# Point mutations in a minibinder against ribosomal protein uL22

The target is large ribosomal subunit protein uL22 from Spirochaetales.

Target sequence: MLVNRRYTAKGKNLPSSPKKVRPIADNIRGESYIKAIAVLCSMPNKGAKLLEKVVKSAASNAMYHNKNLSEDMIFVKTVMVDDGRRRKKIWPRARGRADRLVNRNCHIFVEVDEKKDIKG

Starting binder sequence: MSYEEAFREARRFIRRYPGTEDARMIEGYLKAARRFRENVKSPRSRRRALRELVEALEEYRRRRRQ

Here is the predicted structure of the unmutated complex.
Amino acid sequence: MLVNRRYTAKGKNLPSSPKKVRPIADNIRGESYIKAIAVLCSMPNKGAKLLEKVVKSAASNAMYHNKNLSEDMIFVKTVMVDDGRRRKKIWPRARGRADRLVNRNCHIFVEVDEKKDIKG
Amino acid sequence: MSYEEAFREARRFIRRYPGTEDARMIEGYLKAARRFRENVKSPRSRRRALRELVEALEEYRRRRRQ
């Protein structure tokens, strides 16, 4: 039983591909929360906006569960980007017409944690 | 440096170097500092976001003096 699961947030089946989001996640993994937000705000794409929402949710969850935390004490510990749901092949009557294929979605998982030093 | 001065300097930088990656990055720091000032209750957290903007401005100005 892990107590720190409360410092997490997920975005399920978000409308951006893992290939687009993963490089963005790499830019913020390990960074302070404040710097991560600035980096994500600098990126003019939907994947960055989606990731920002999940990061903000994780930080909000952490501060809700630990009232001694403030934004400057938090860093982004884990960011995972997984393949989202895709439509499986179905048995259609007109099988030769597989011309509309899948939206590429992703799942984003973010864990934040408390910094050891306040600014070093 | 006050919020108003830092924000003015950031906007001046963005207008002076339009379309550059440097201007885009400064815009990100500006947006973050504004959001923290408006939405975050911790004064320390708000000041840290402002400091990040000021440090970014100094860094990018130094690169341009090359």

All structures and outcomes described here are computational predictions, and none comes from an assay.

## 1. Glycine 28 to histidine

The first variant changes glycine 28 to histidine in binder helix 2, where the glycine grazes target Ala38, Cys41 and Ser42. The modelled interface deteriorates sharply, and the starting sequence remains the working design. No reliable binding pose emerges, probably because the helix lies too close to the target here to admit a ring.

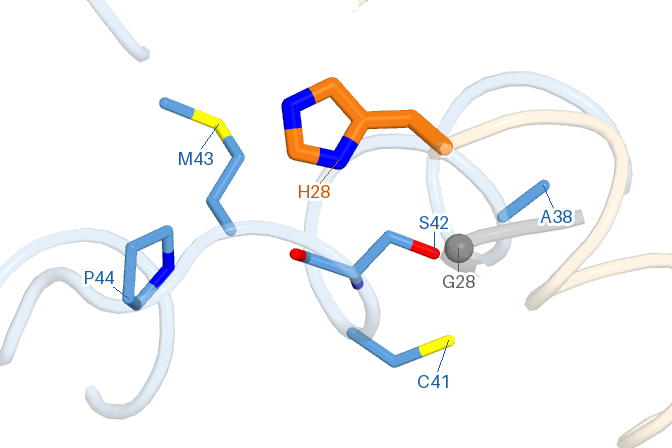
Glycine 28 (gray) to histidine (orange), with target residues including Ala38, Cys41 and Ser42 in blue. Throughout, dashed lines are the polar contacts of just the one model drawn; a bond that most other predictions lack is treated as absent in the text.

## 2. Serine 45 to glutamine

Serine 45 to glutamine alters a helix 3 residue that hydrogen bonds to target Glu71 and Asp72, including their backbone. Predicted affinity is far lower, and serine stays. The binder's placement becomes uncertain, suggesting that glutamine is too long to reproduce these short-range bonds.

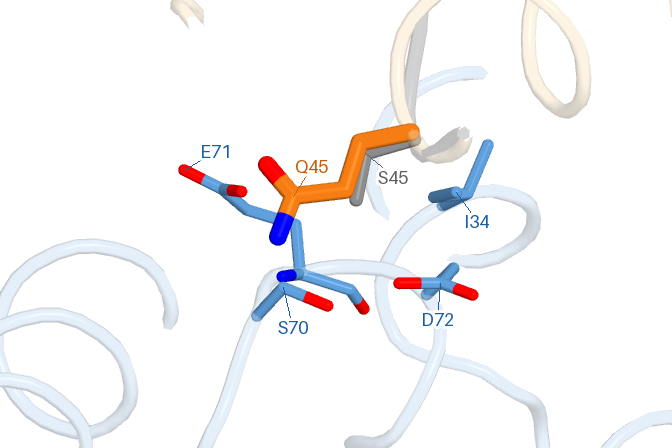
Serine 45 to glutamine, superimposed on the earlier pose, with target Glu71 and Asp72.

## 3. Arginine 35 to serine

Arginine 35 to serine replaces a helix 2 side chain that forms a salt bridge with target Glu52 and lies near the positive charge of target Lys56. The variant outperforms the working design in silico and succeeds it. Ser35 only brushes Lys56. Relief from charge repulsion and crowding may outweigh the lost salt bridge.

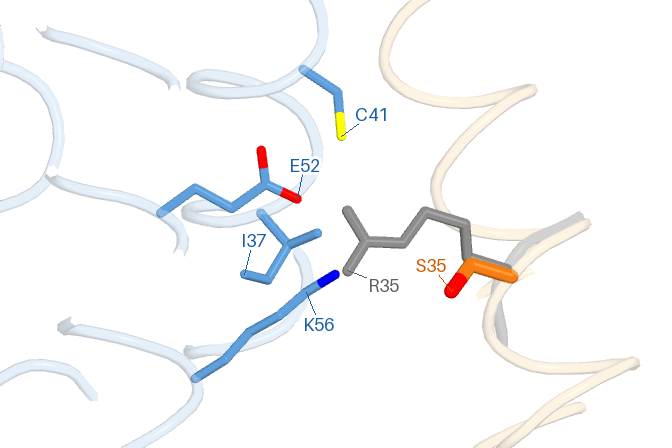
Arginine 35 to serine, with target Ile37, Cys41, Glu52 and Lys56.

## 4. Isoleucine 26 to alanine

Isoleucine 26 to alanine shortens a helix 2 residue with no persistent target contact. The mutation is predicted to be deleterious and is dropped.

Ala26 also lacks a partner, but contacts shift elsewhere. Binder Phe36 gains packing with target Ile37, binder Arg48 a salt bridge to target Asp72, and binder Glu52 a hydrogen bond to target Ser32. Binder Met25 and Arg44 lose their packing against target Val39 and Asp72, respectively, and binder Ser45 loses its bond to the backbone of target Glu71. Isoleucine may support the fold that positions these residues.

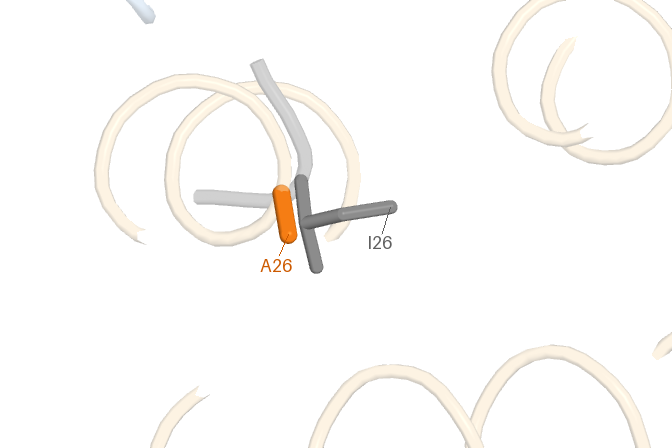
Isoleucine 26 to alanine, with no target residue close enough to show.

## 5. Glutamate 52 to asparagine

In binder helix 3, glutamate 52 to asparagine changes a residue resting against target Ile34. This is expected to reduce affinity greatly, so glutamate is retained. The complex has no dependable pose, perhaps because the shorter polar side chain covers Ile34 poorly.

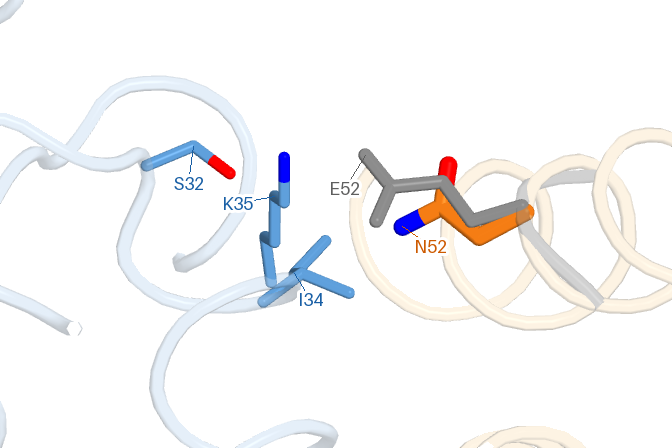
Glutamate 52 to asparagine, superimposed on the earlier pose, with target Ser32, Ile34 and Lys35.

## 6. Arginine 48 to glutamine

Arginine 48 to glutamine neutralizes a helix 3 residue that lies against target Ile34 and Asp72, near the like charge of target Lys115. The variant underperforms in silico and is set aside. Gln48 keeps the Ile34 contact but loses Asp72, which appears to cost more than any relief from repulsion returns.

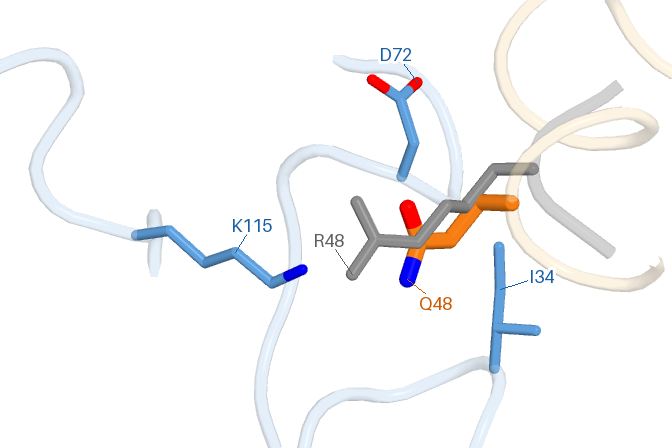
Arginine 48 to glutamine, with target Ile34, Asp72 and Lys115.

## 7. Asparagine 39 to lysine

Asparagine 39 to lysine adds charge at a helix 2 position without a stable target partner. The mutation is predicted to be neutral and is not adopted. Lys39 makes no lasting contact either, and although binder Arg48 no longer sits near target Lys115, no benefit is evident.

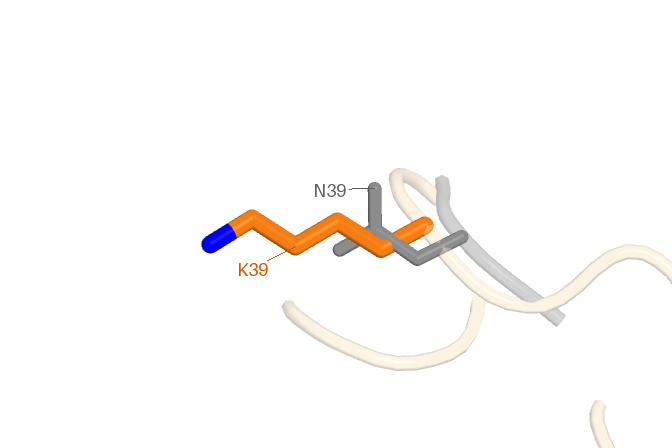
Asparagine 39 to lysine, with no target residue near enough to appear.

## 8. Arginine 48 to histidine

Arginine 48 to histidine puts a ring in place of the flexible chain that meets target Ile34 and Asp72. Predicted affinity is much lower, and arginine stays. The binder cannot be placed with confidence. Histidine, shorter and mostly uncharged, probably cannot span both the hydrophobic and the acidic partner.

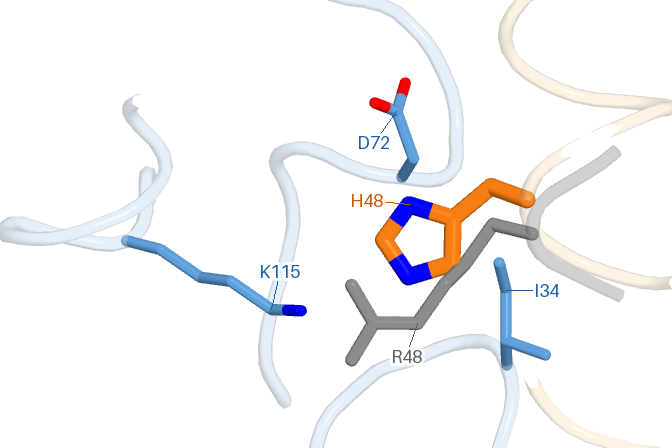
Arginine 48 to histidine, with target Ile34, Asp72 and Lys115.

## 9. Serine 42 to alanine

Serine 42 to alanine removes a hydroxyl from the loop between binder helices 2 and 3, where serine lightly contacts target Ser70, Glu71 and Asp72. The modelled interface deteriorates markedly, and the mutation is discarded. Ala42 still skims Ser70 and Glu71, while binder Met25 and Glu52 lose their packing with target Val39 and Ile34, respectively. The hydroxyl may shape the loop and so align both helices.

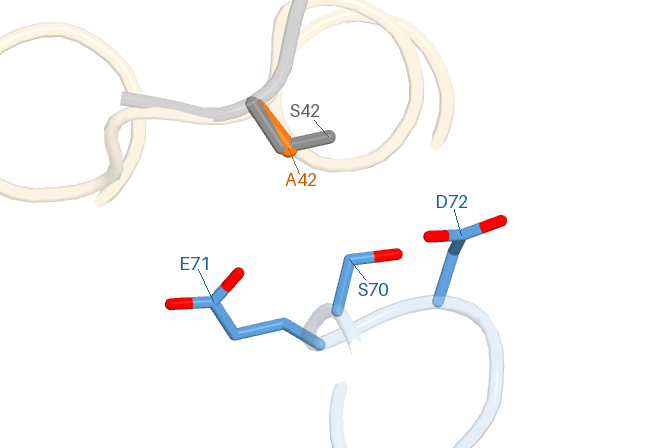
Serine 42 to alanine, with target Ser70, Glu71 and Asp72.

## 10. Glutamate 52 to arginine

Glutamate 52 to arginine reverses the charge of a binder residue in contact with target Ile34. It is predicted to be strongly deleterious, leaving the working design unchanged. No well-defined complex results, possibly because nearby target Lys35 and Lys115 disfavor another positive charge.

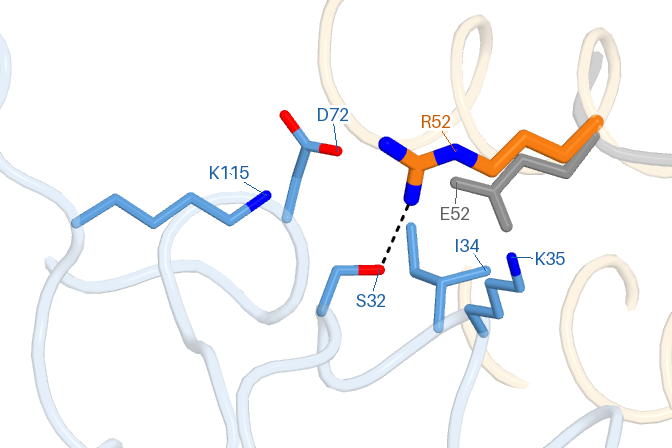
Glutamate 52 to arginine, with target residues including Ile34, Lys35 and Lys115.

## 11. Arginine 64 to glutamine

Arginine 64 to glutamine affects the far end of helix 3, where arginine has no consistent target contact. Predicted affinity is higher, and Gln64 joins Ser35 in the working design. Glutamine likewise has no regular partner. Binder Arg48 is no longer close to target Lys115, but the same shift accompanies the neutral variant 7, so the contacts do not explain the gain.

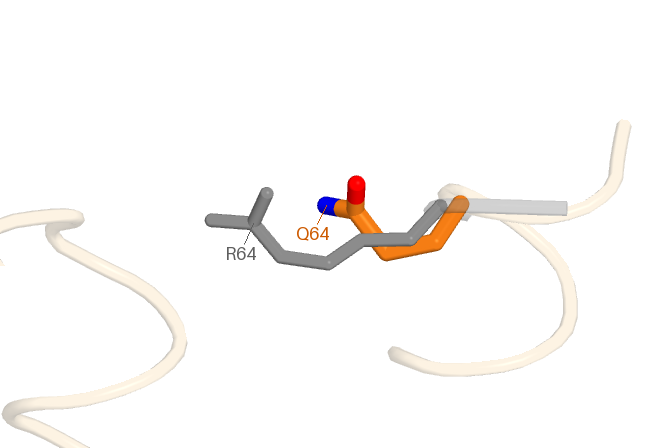
Arginine 64 to glutamine, with no target residue within drawing range.

## 12. Glutamate 52 to methionine

Glutamate 52 to methionine exchanges the acidic binder side chain on target Ile34 for a nonpolar one. The modelled interface improves, and the mutation is carried forward. Met52 lies against both Ile34 and target Lys35. A flexible hydrophobic chain plausibly suits isoleucine and the aliphatic stem of lysine better than glutamate, asparagine or arginine does.

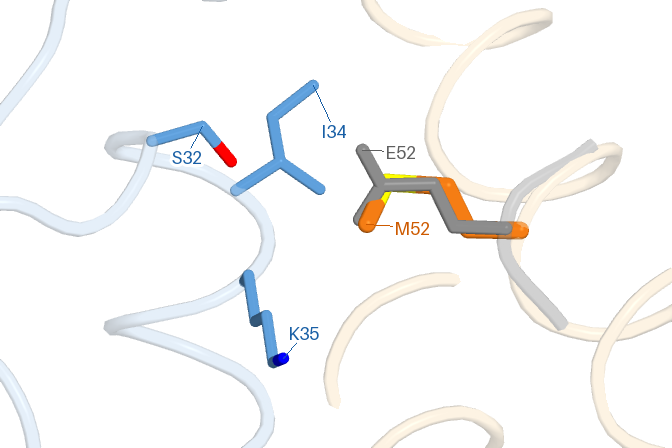
Glutamate 52 to methionine, with target Ser32, Ile34 and Lys35.

## 13. Arginine 48 to glutamine

Arginine 48 to glutamine recurs, now alongside binder Met52 and Gln64. Here the arginine contacts target Ile34 and Asp72 and is again near target Lys115. The variant underperforms by a wide margin in silico and is rejected. Gln48 once more keeps only Ile34, supporting the inference that the Asp72 contact matters.

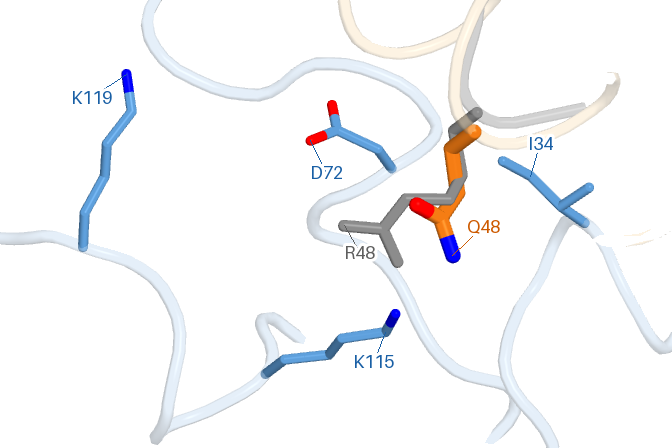
Arginine 48 to glutamine, with target Ile34, Asp72, Lys115 and Lys119.

## 14. Serine 35 to tyrosine

Serine 35 to tyrosine enlarges the helix 2 residue that just reaches target Lys56. The mutation is expected to reduce affinity substantially and is not kept. Tyr35 makes fuller contact with Lys56, but its bulk may hinder the seating of the helix.

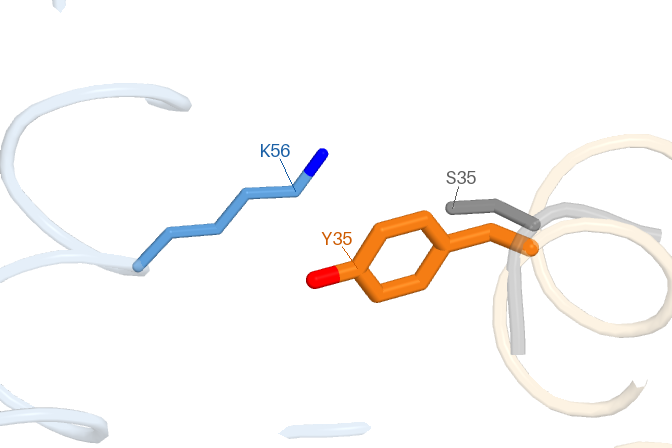
Serine 35 to tyrosine, with target Lys56.

## 15. Asparagine 39 to lysine

Asparagine 39 to lysine is applied to the updated working design, in which the asparagine still has no regular target contact. Predicted affinity is about the same, and asparagine remains. Lys39 again finds no partner, consistent with a position that contributes little to the interface.

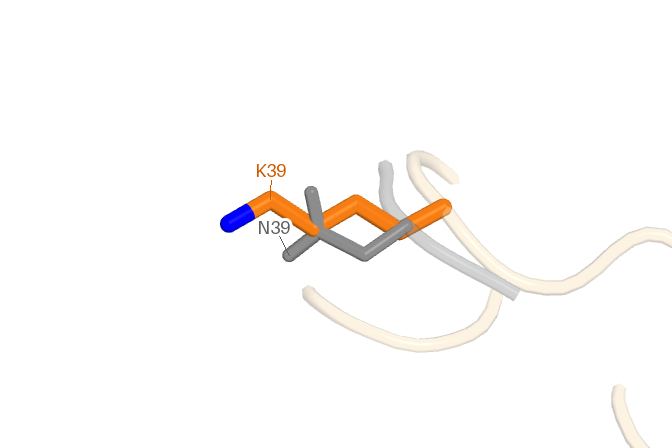
Asparagine 39 to lysine, with no target residue close enough to show.

## 16. Arginine 48 to phenylalanine

Arginine 48 to phenylalanine places an aromatic group where the binder meets target Ile34 and Asp72. The modelled interface deteriorates severely, so arginine is retained. The binding pose is unresolved. Phenylalanine could suit Ile34 but offers nothing to the carboxylate of Asp72, and this lack of positive charge may also account for the glutamine and histidine results.

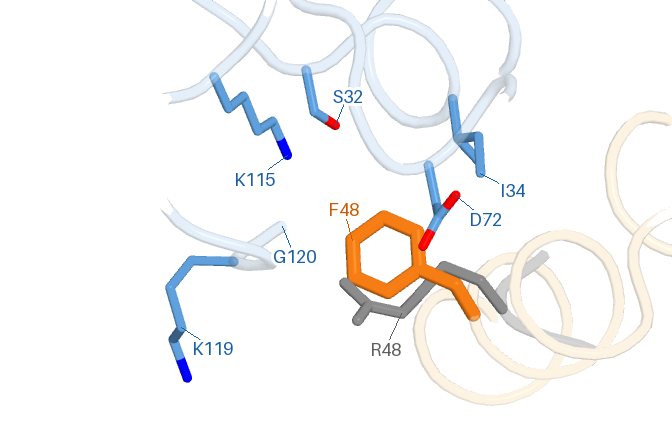
Arginine 48 to phenylalanine, with target residues including Ile34, Asp72 and Lys115.

## 17. Serine 45 to histidine

Serine 45 to histidine replaces the binder's hydrogen-bonding partner for target Glu71 and Asp72. The mutation is predicted to be highly deleterious and is dropped. No trustworthy pose is obtained. Histidine and glutamine can both form hydrogen bonds, so the likely constraint is space beside the target backbone.

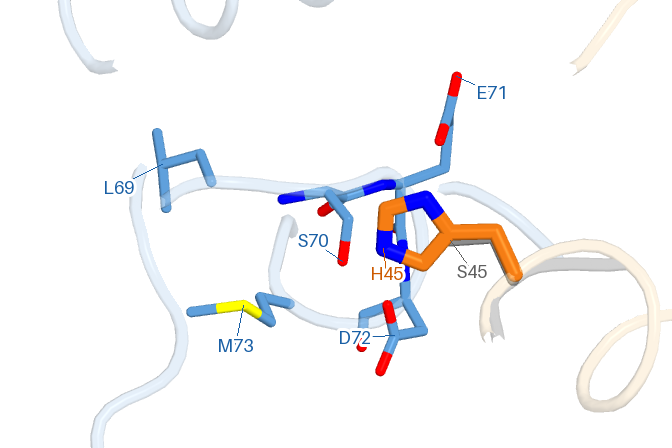
Serine 45 to histidine, superimposed on the earlier pose, with target Leu69 through Met73.

## 18. Arginine 24 to glutamate

Arginine 24 to glutamate reverses a charge in helix 2, at a residue in marginal contact with target Ser42. Predicted affinity is far lower, and the working design stands. The binder has no clear placement. So slight a contact does not explain the loss, although an acid may be unfavorable near the end of the target helix.

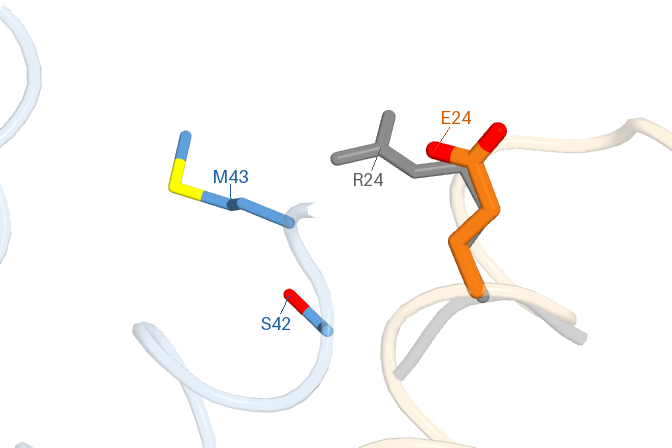
Arginine 24 to glutamate, with target Ser42 and Met43.

## 19. Serine 35 to threonine

Serine 35 to threonine adds a methyl group to the binder residue that brushes target Lys56. In silico, the variant greatly underperforms, and serine stays. The complex cannot be modelled reliably. Threonine is as uncharged as serine, so its branched shape is the likelier cause, perhaps crowding the site or straining the helix.

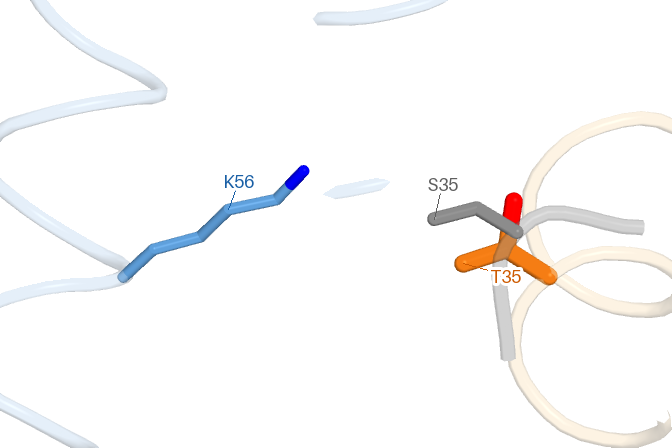
Serine 35 to threonine, with target Lys56.

## Final design and target preferences

The best design is variant 12, which combines arginine 35 to serine, glutamate 52 to methionine and arginine 64 to glutamine. Its predicted affinity is far higher than that of the starting binder, and its interface is modelled with confidence.

Final binder sequence: MSYEEAFREARRFIRRYPGTEDARMIEGYLKAARSFRENVKSPRSRRRALRMLVEALEEYRRRQRQ

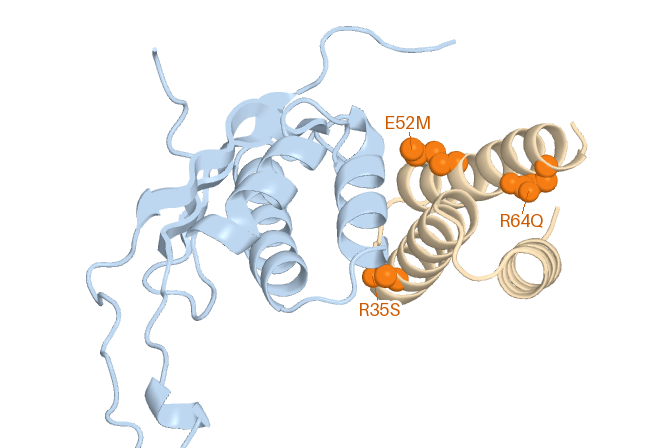
The final complex, with the target in pale blue, the binder in pale orange and the mutated side chains as orange spheres.

The predictions favor largely hydrophobic packing along the target helix that runs from Tyr33 to Ser42. Binder Met25 covers target Val39, binder Tyr29 and Ala32 meet target Ala38, and binder Lys31 lies on target Cys41. Binder Phe36 contacts target Tyr33, Ile34 and Glu71. None of these binder positions is varied, so their roles rest on the modelled structure alone. At binder position 52, nonpolar methionine is preferred against target Ile34 and Lys35.

Around target Glu71 and Asp72, the predictions favor closely fitted polar groups. The binder supplies the small hydrogen-bonding Ser45, a salt bridge from Arg44 and packing from Val40, while the long, positive Arg48 spans target Asp72 and Ile34. Serine is also preferred at binder positions 35 and 42, and glutamine at 64.

The predictions argue against added bulk at binder positions 28, 35 and 45, replacement of Arg48, asparagine or arginine at 52, and an acid at 24. They also caution against trimming Ile26 or Ser42, which appear to support the interface despite little or no contact with the target.